Fitting a nanobody to a nucleotidyl transferase domain

How does a binder cover greasy side chains without stranding the charges beside them? Burying a leucine is usually favorable, but an aspartate stripped of water needs a new partner. That is the problem at this site on a polymerase nucleotidyl transferase domain-containing protein from Chromatiaceae.

The target sequence: MKTNNPHIPDTQASITEPKACPGADPVIVDCATQLKQALGERLRELWLYGSRACGNARPDSDDDLLVLLDRDVTELRERILDVQVDMLDRHDALVTTLLHTQDDWRQQQGDPLAINIAREAVRL

The starting nanobody: EVQLVESGGGVVQPGGSLRLSCAASGFTVSLALMYWYRQAAGIERELIASILLSGRTNYVDSVKGRFTISRDNSENTMYLQMNSLRAEDTGLYYCTAKKVIIRDGLIIGAKDYWGQGTLVTVSS

In silico complex, binder last:
Amino acid sequence: MKTNNPHIPDTQASITEPKACPGADPVIVDCATQLKQALGERLRELWLYGSRACGNARPDSDDDLLVLLDRDVTELRERILDVQVDMLDRHDALVTTLLHTQDDWRQQQGDPLAINIAREAVRL
Amino acid sequence: EVQLVESGGGVVQPGGSLRLSCAASGFTVSLALMYWYRQAAGIERELIASILLSGRTNYVDSVKGRFTISRDNSENTMYLQMNSLRAEDTGLYYCTAKKVIIRDGLIIGAKDYWGQGTLVTVSS
């Protein structure tokens, strides 16, 4: 009879629920829709990252978005801010943004933050 | 340096009215989401009213129609008008604020602040 594996990892922390489907959260879907409408073709990519992307979010966790634009100009920042305020008012959802142009982001792919985002982010 | 100071609590008979004040310093009340919580003896703190960045207000069912949250930007003060008070409204009332942090035209975070509380006693 085989006994227990002598290398038993730290145990029961993983009994918690399976990771959520973060891209399907109605609040995140609404935010993505509003951003896509406000930014149009200037929005090149939109990603969810951080604790919500990996399924470890608490109810009060931020929604961390990577926003990749064709150009980073004041007009587009103002439109993003309007969406951020709307999300706080309608959903009590704090949406923070990491904003880059698509070209600038490509040049940063060696950075620790970019590596972590590439590992965990969910395309919206 | 942010401070929230509640006042206006006291003893009142059932059916009576009180107006609570929350004087803010270190931020402008229109640039925060602001809330009233209450805590009865032996019970967890309960969110009862909110006033959002847009000025929209929300209430829990037990106070709707009886309580009104408002703010006065010229006095940098939030108020809670409490009418038709009941014994179950007895408790310690806290003012809270979520101050948004804006950098380069975007929300990058928020910080929560709490007042010390003001006592409301409704007794015959």

Numbering runs sequentially along each chain, not by an antibody scheme. All structures and outcomes here are computed predictions, untested by experiment. Each variant mutates the best nanobody so far, the incumbent, whose binding loops are CDR1, CDR2 and CDR3.

Problem: The binder's Tyr35 (CDR1) grazes target Asp92, its Ser54 (CDR2) hydrogen-bonds to target Asp89, and its Ile107 (CDR3) rests on target Leu81 and Gln84. Would Y35K/S54K/I107S be expected to raise or lower binding?

Solution: Lower it, and sharply. The nanobody shifts, and its Lys54 pairs with target Asp82, but its Lys35 and Ser107 only brush the target. Lost nonpolar packing may outweigh the new charge pairing, though no single mutation can be blamed.

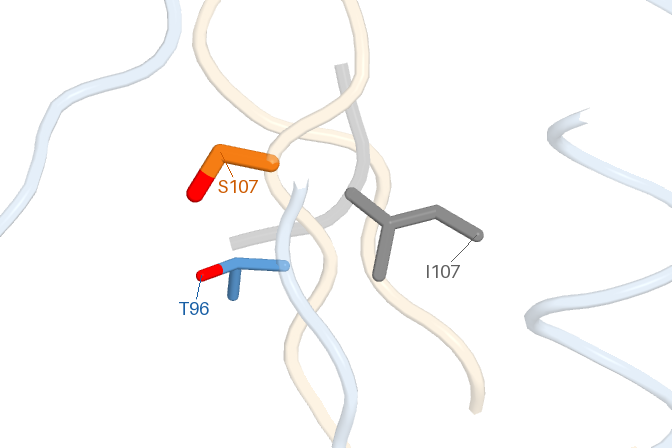
I107S near target Thr96, with the old binder laid onto the new pose, the old side chain gray, the new orange and the target blue. Dashes in these pictures mark polar contacts in a single prediction; a bond that most other predictions lack is treated as absent in the text.

Problem: In CDR3, Leu106 lies against target Arg77, Ile80 and Leu99, while the loop's Gly105 and Gly109 skim the surface. Is predicted binding lower or higher after G105Y/L106Y/G109Q?

Solution: Much lower. No reliable pose emerges, so there are no contacts to interpret. Replacing two flexible glycines while adding bulk may disrupt the loop's shape.

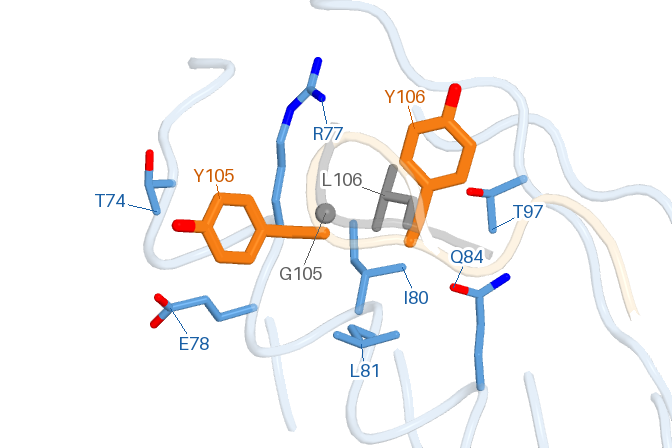
L106Y and G105Y with nearby target residues, including Arg77, Ile80 and Leu81.

Problem: Thr28 in CDR1 has no lasting contact with the target. Does T28S damage predicted binding?

Solution: It doesn't; binding is stable. Serine makes no steady contact either, so the missing methyl group probably matters little. The incumbent stays.

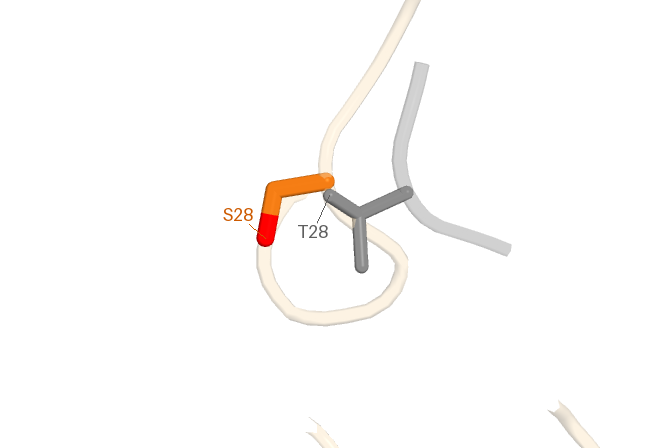
T28S, with no target residue close enough to draw.

Problem: Ile102 in CDR3 just reaches target Leu81. Would I102W be expected to raise or lower binding?

Solution: Lower it considerably. Tryptophan does settle against that leucine, but the pose moves, and binder Leu53 and Ser54 lose their backbone hydrogen bonds to target Asp89. Accommodating the large ring seems to cost more than it gains.

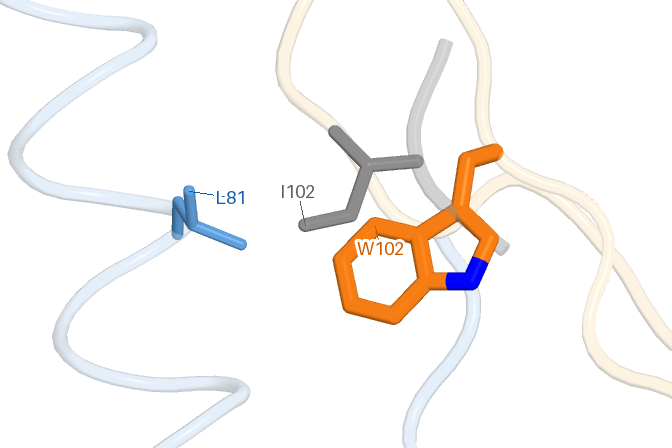
I102W beside target Leu81.

Problem: Asn58 in CDR2 has no steady target partner. Is modelled binding lower or higher after N58D?

Solution: Higher, and this variant becomes the incumbent. The aspartate has no steady partner either, so contacts don't explain the gain. A longer-range electrostatic effect is possible.

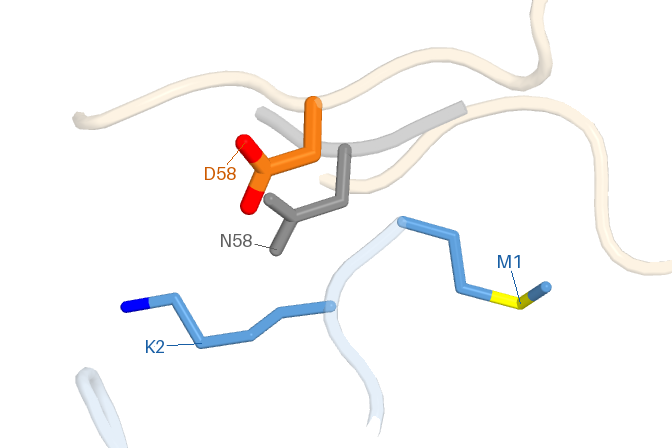
N58D with target Met1 and Lys2.

Problem: Binder Ile107 lies on the target's helical Leu81 and Gln84, with a backbone hydrogen bond to the latter. Does I107V damage predicted binding?

Solution: It does, badly. Valine keeps the glutamine contacts but loses the leucine, the pose shifts, and binder Leu53 leaves target Leu88. Isoleucine's extra carbon apparently helps seat the loop.

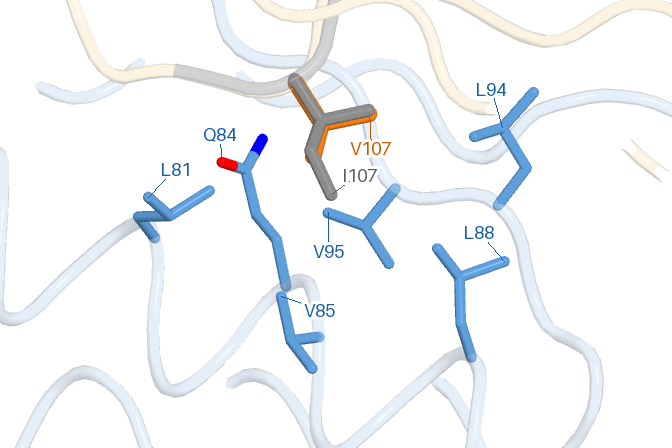
I107V among target residues including Leu81, Gln84 and Val85.

Problem: Leu33 in CDR1 contacts target Leu88. In CDR3, Ile102 grazes target Leu81, and binder Ile107 covers target Leu81 and Gln84. Would L33A/I102V/I107L be expected to raise or lower binding?

Solution: Lower it, most likely. In a shifted pose, binder Val102 meets target Leu81 and binder Leu107 meets target Gln84 and Leu94, but the alanine holds nothing steadily. Shortening CDR1's leucine or reshaping CDR3 could be responsible.

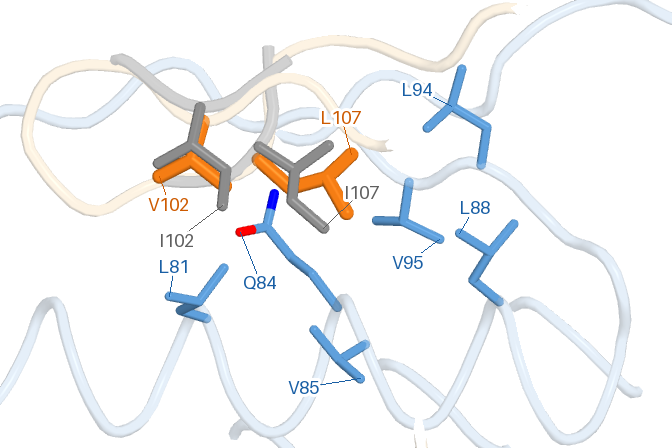
I107L and I102V with target residues including Leu81, Gln84 and Leu94.

Problem: Lys111 in CDR3 makes no persistent target contact. Is predicted binding lower or higher after K111S?

Solution: Neither; essentially the same. Serine is equally unengaged, suggesting that this charge contributes little. The incumbent is kept.

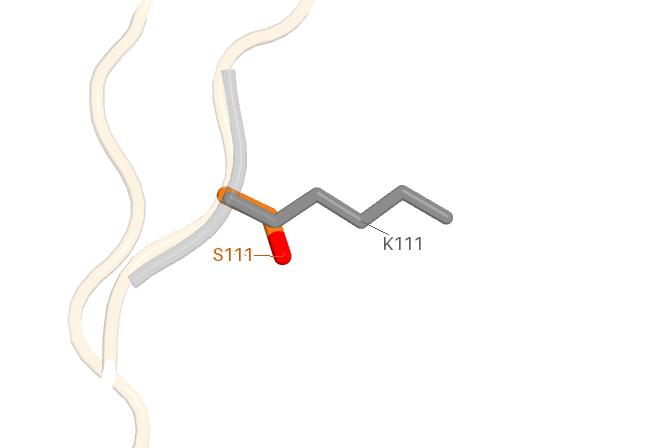
K111S, with no target residue in drawing range.

Problem: Lys99, Lys111 and Asp112 in CDR3 all lack steady target partners. Does K99E/K111S/D112N damage predicted binding?

Solution: It doesn't; binding improves, and all three mutations join N58D in the incumbent. Binder Asn112 hydrogen-bonds to target Asp92. The pose shifts, so that binder Leu33 gains target Val85 and Asp89, and binder Tyr35 bonds to that same Asp89 in place of the CDR2 backbone. Offering an acid a neutral amide plausibly helps, but this variant cannot apportion credit.

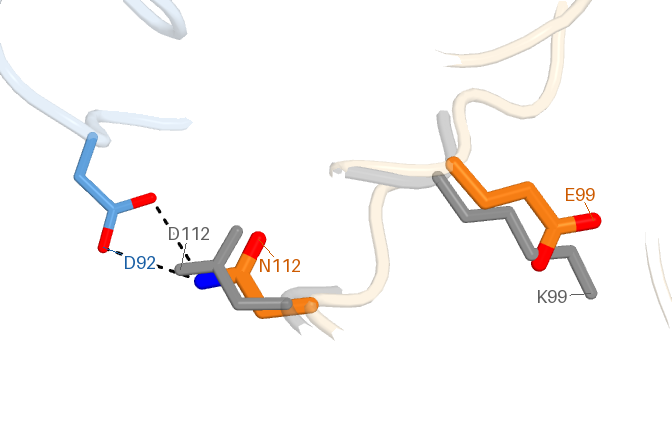
D112N and K99E with target Asp92, the old binder laid onto the new pose.

Problem: Binder Asn112 now hydrogen-bonds to target Asp92. Relative to the incumbent, would N112D be expected to raise or lower binding?

Solution: Lower it, by a wide margin. That bond disappears, along with the recently gained CDR1 contacts. This isolates the asparagine's value in this background, probably because it donates a hydrogen bond where aspartate would repel the target's carboxylate.

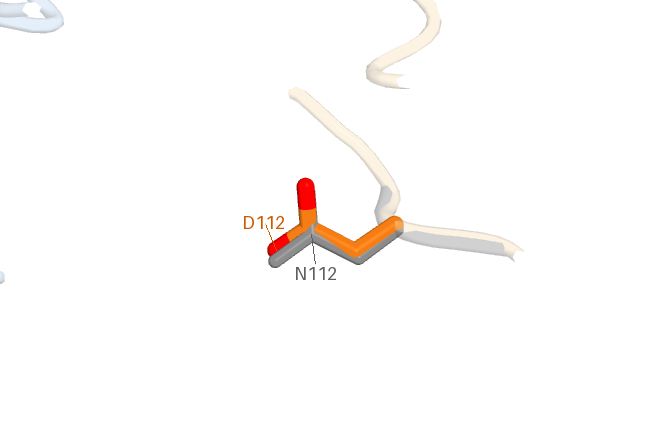
N112D, the old binder laid onto the new pose, with no target residue near enough to draw.

Problem: Lys98 in CDR3 forms a salt bridge with target Asp92 and hydrogen-bonds to the backbone of target Leu88. Is computed binding lower or higher after K98R?

Solution: Far lower. Arginine keeps the salt bridge but not the backbone bond, and as the pose moves, CDR1 loses target Val85 and Asp89. Lysine's compact tip seems to fit where a broad guanidinium group does not.

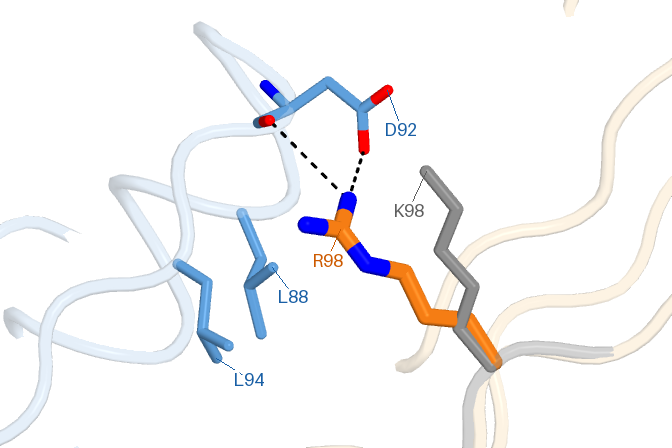
K98R with target Leu88, Asp92 and Leu94, the old binder laid onto the new pose.

Problem: Asp104 in CDR3 hydrogen-bonds through its backbone to target Arg77. Does D104W damage predicted binding?

Solution: It does; binding suffers. The backbone bond survives, so contacts don't account for the drop. Perhaps a negative charge near the arginine helps, or the big ring finds nowhere to bury itself.

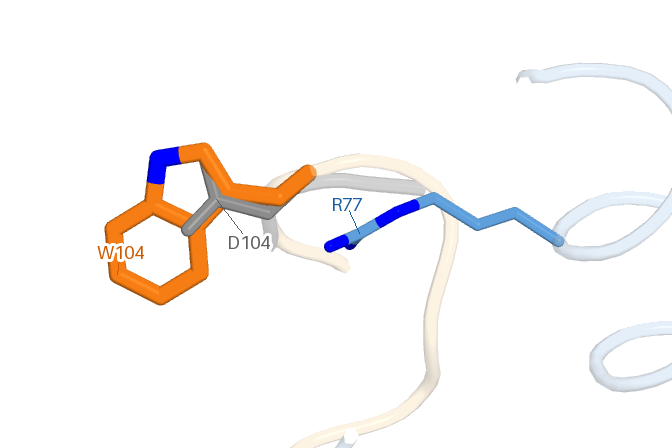
D104W beside target Arg77.

Problem: Gly109 in CDR3 lightly touches Leu94 in a target loop. Would G109L be expected to raise or lower binding?

Solution: Neither; it likely leaves binding unchanged. Leucine touches just as lightly, while binder Ile107 trades target Val85 for Leu94. The added bulk apparently buries little, and the incumbent stands.

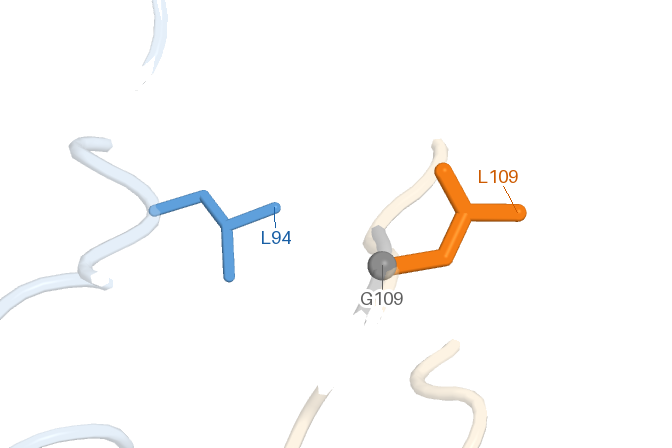
G109L beside target Leu94.

Problem: Binder Leu106 sits against the target's helical Arg77 and Ile80 and its strand residue Leu99. Is predicted binding lower or higher after L106Y alone?

Solution: Much lower. Tyrosine exchanges target Ile80 for Thr97, the nanobody shifts, and CDR1 loses target Val85 and Asp89. New contacts elsewhere in CDR3 don't compensate. The ring is probably too long for the space that leucine fills.

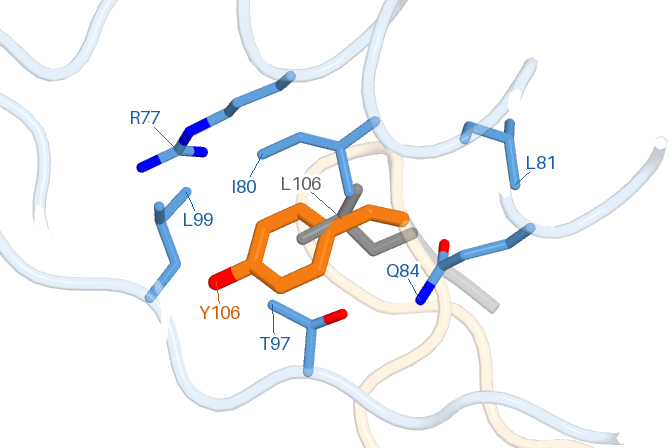
L106Y among target residues including Arg77, Ile80, Thr97 and Leu99.

Problem: Tyr35 in CDR1 hydrogen-bonds to target Asp89. Does Y35W damage modelled binding?

Solution: It does; binding weakens. Tryptophan finds no steady contact, and binder Leu33 and Lys98 lose part of their hold, although the CDR2 backbone regains target Asp89. The indole presumably cannot place a donor where tyrosine puts its hydroxyl.

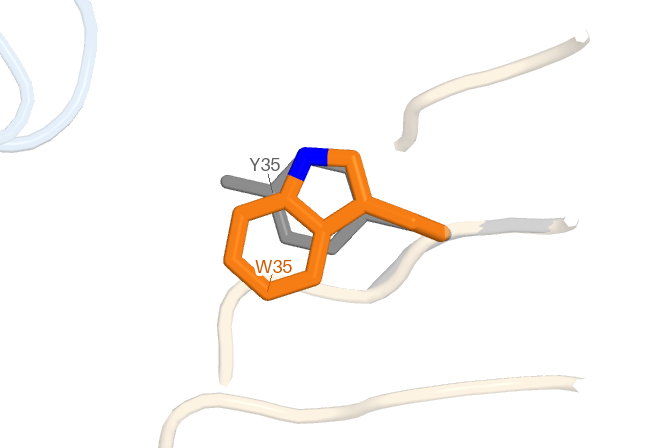
Y35W, the old binder laid onto the new pose, with no target residue close enough to show.

The best design overall carries N58D/K99E/K111S/D112N. It is predicted to bind far better than the start, with a confidently modelled interface.

Its sequence: EVQLVESGGGVVQPGGSLRLSCAASGFTVSLALMYWYRQAAGIERELIASILLSGRTDYVDSVKGRFTISRDNSENTMYLQMNSLRAEDTGLYYCTAKEVIIRDGLIIGASNYWGQGTLVTVSS

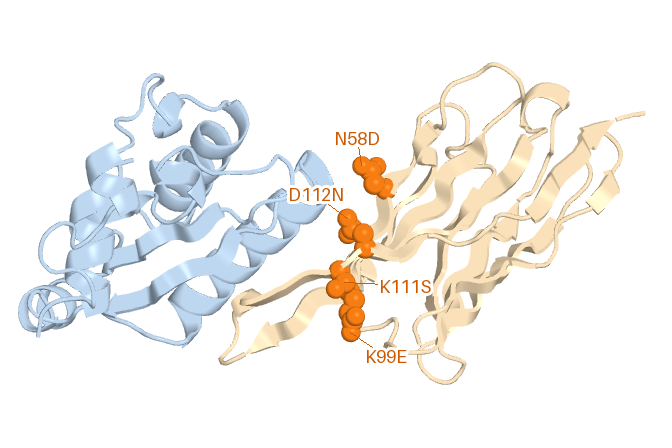
The final complex, with the target pale blue, the binder pale orange and side chains that differ from the start as orange spheres.

What does this target want? For its nonpolar surface, the predictions favor closely fitted aliphatic side chains: binder Leu106 against target Arg77, Ile80 and Leu99, and binder Ile107 against target Leu81, Gln84 and Val85. The binder's Leu33, Leu52, Leu53 and Ala110 extend that cover across target Val85, Leu88, Asp89 and Leu94.

For the target's acids, they favor well-placed donors: binder Tyr35 for target Asp89, and binder Lys98 and Asn112 for target Asp92. They also prefer aspartate at binder position 58, for reasons the contacts leave open.

On the binder, the predictions argue against aspartate at 112, tryptophan at 35, 102 or 104, and tyrosine at 106. Even the conservative I107V and K98R carry large predicted costs, so shape appears to matter here as much as chemical class.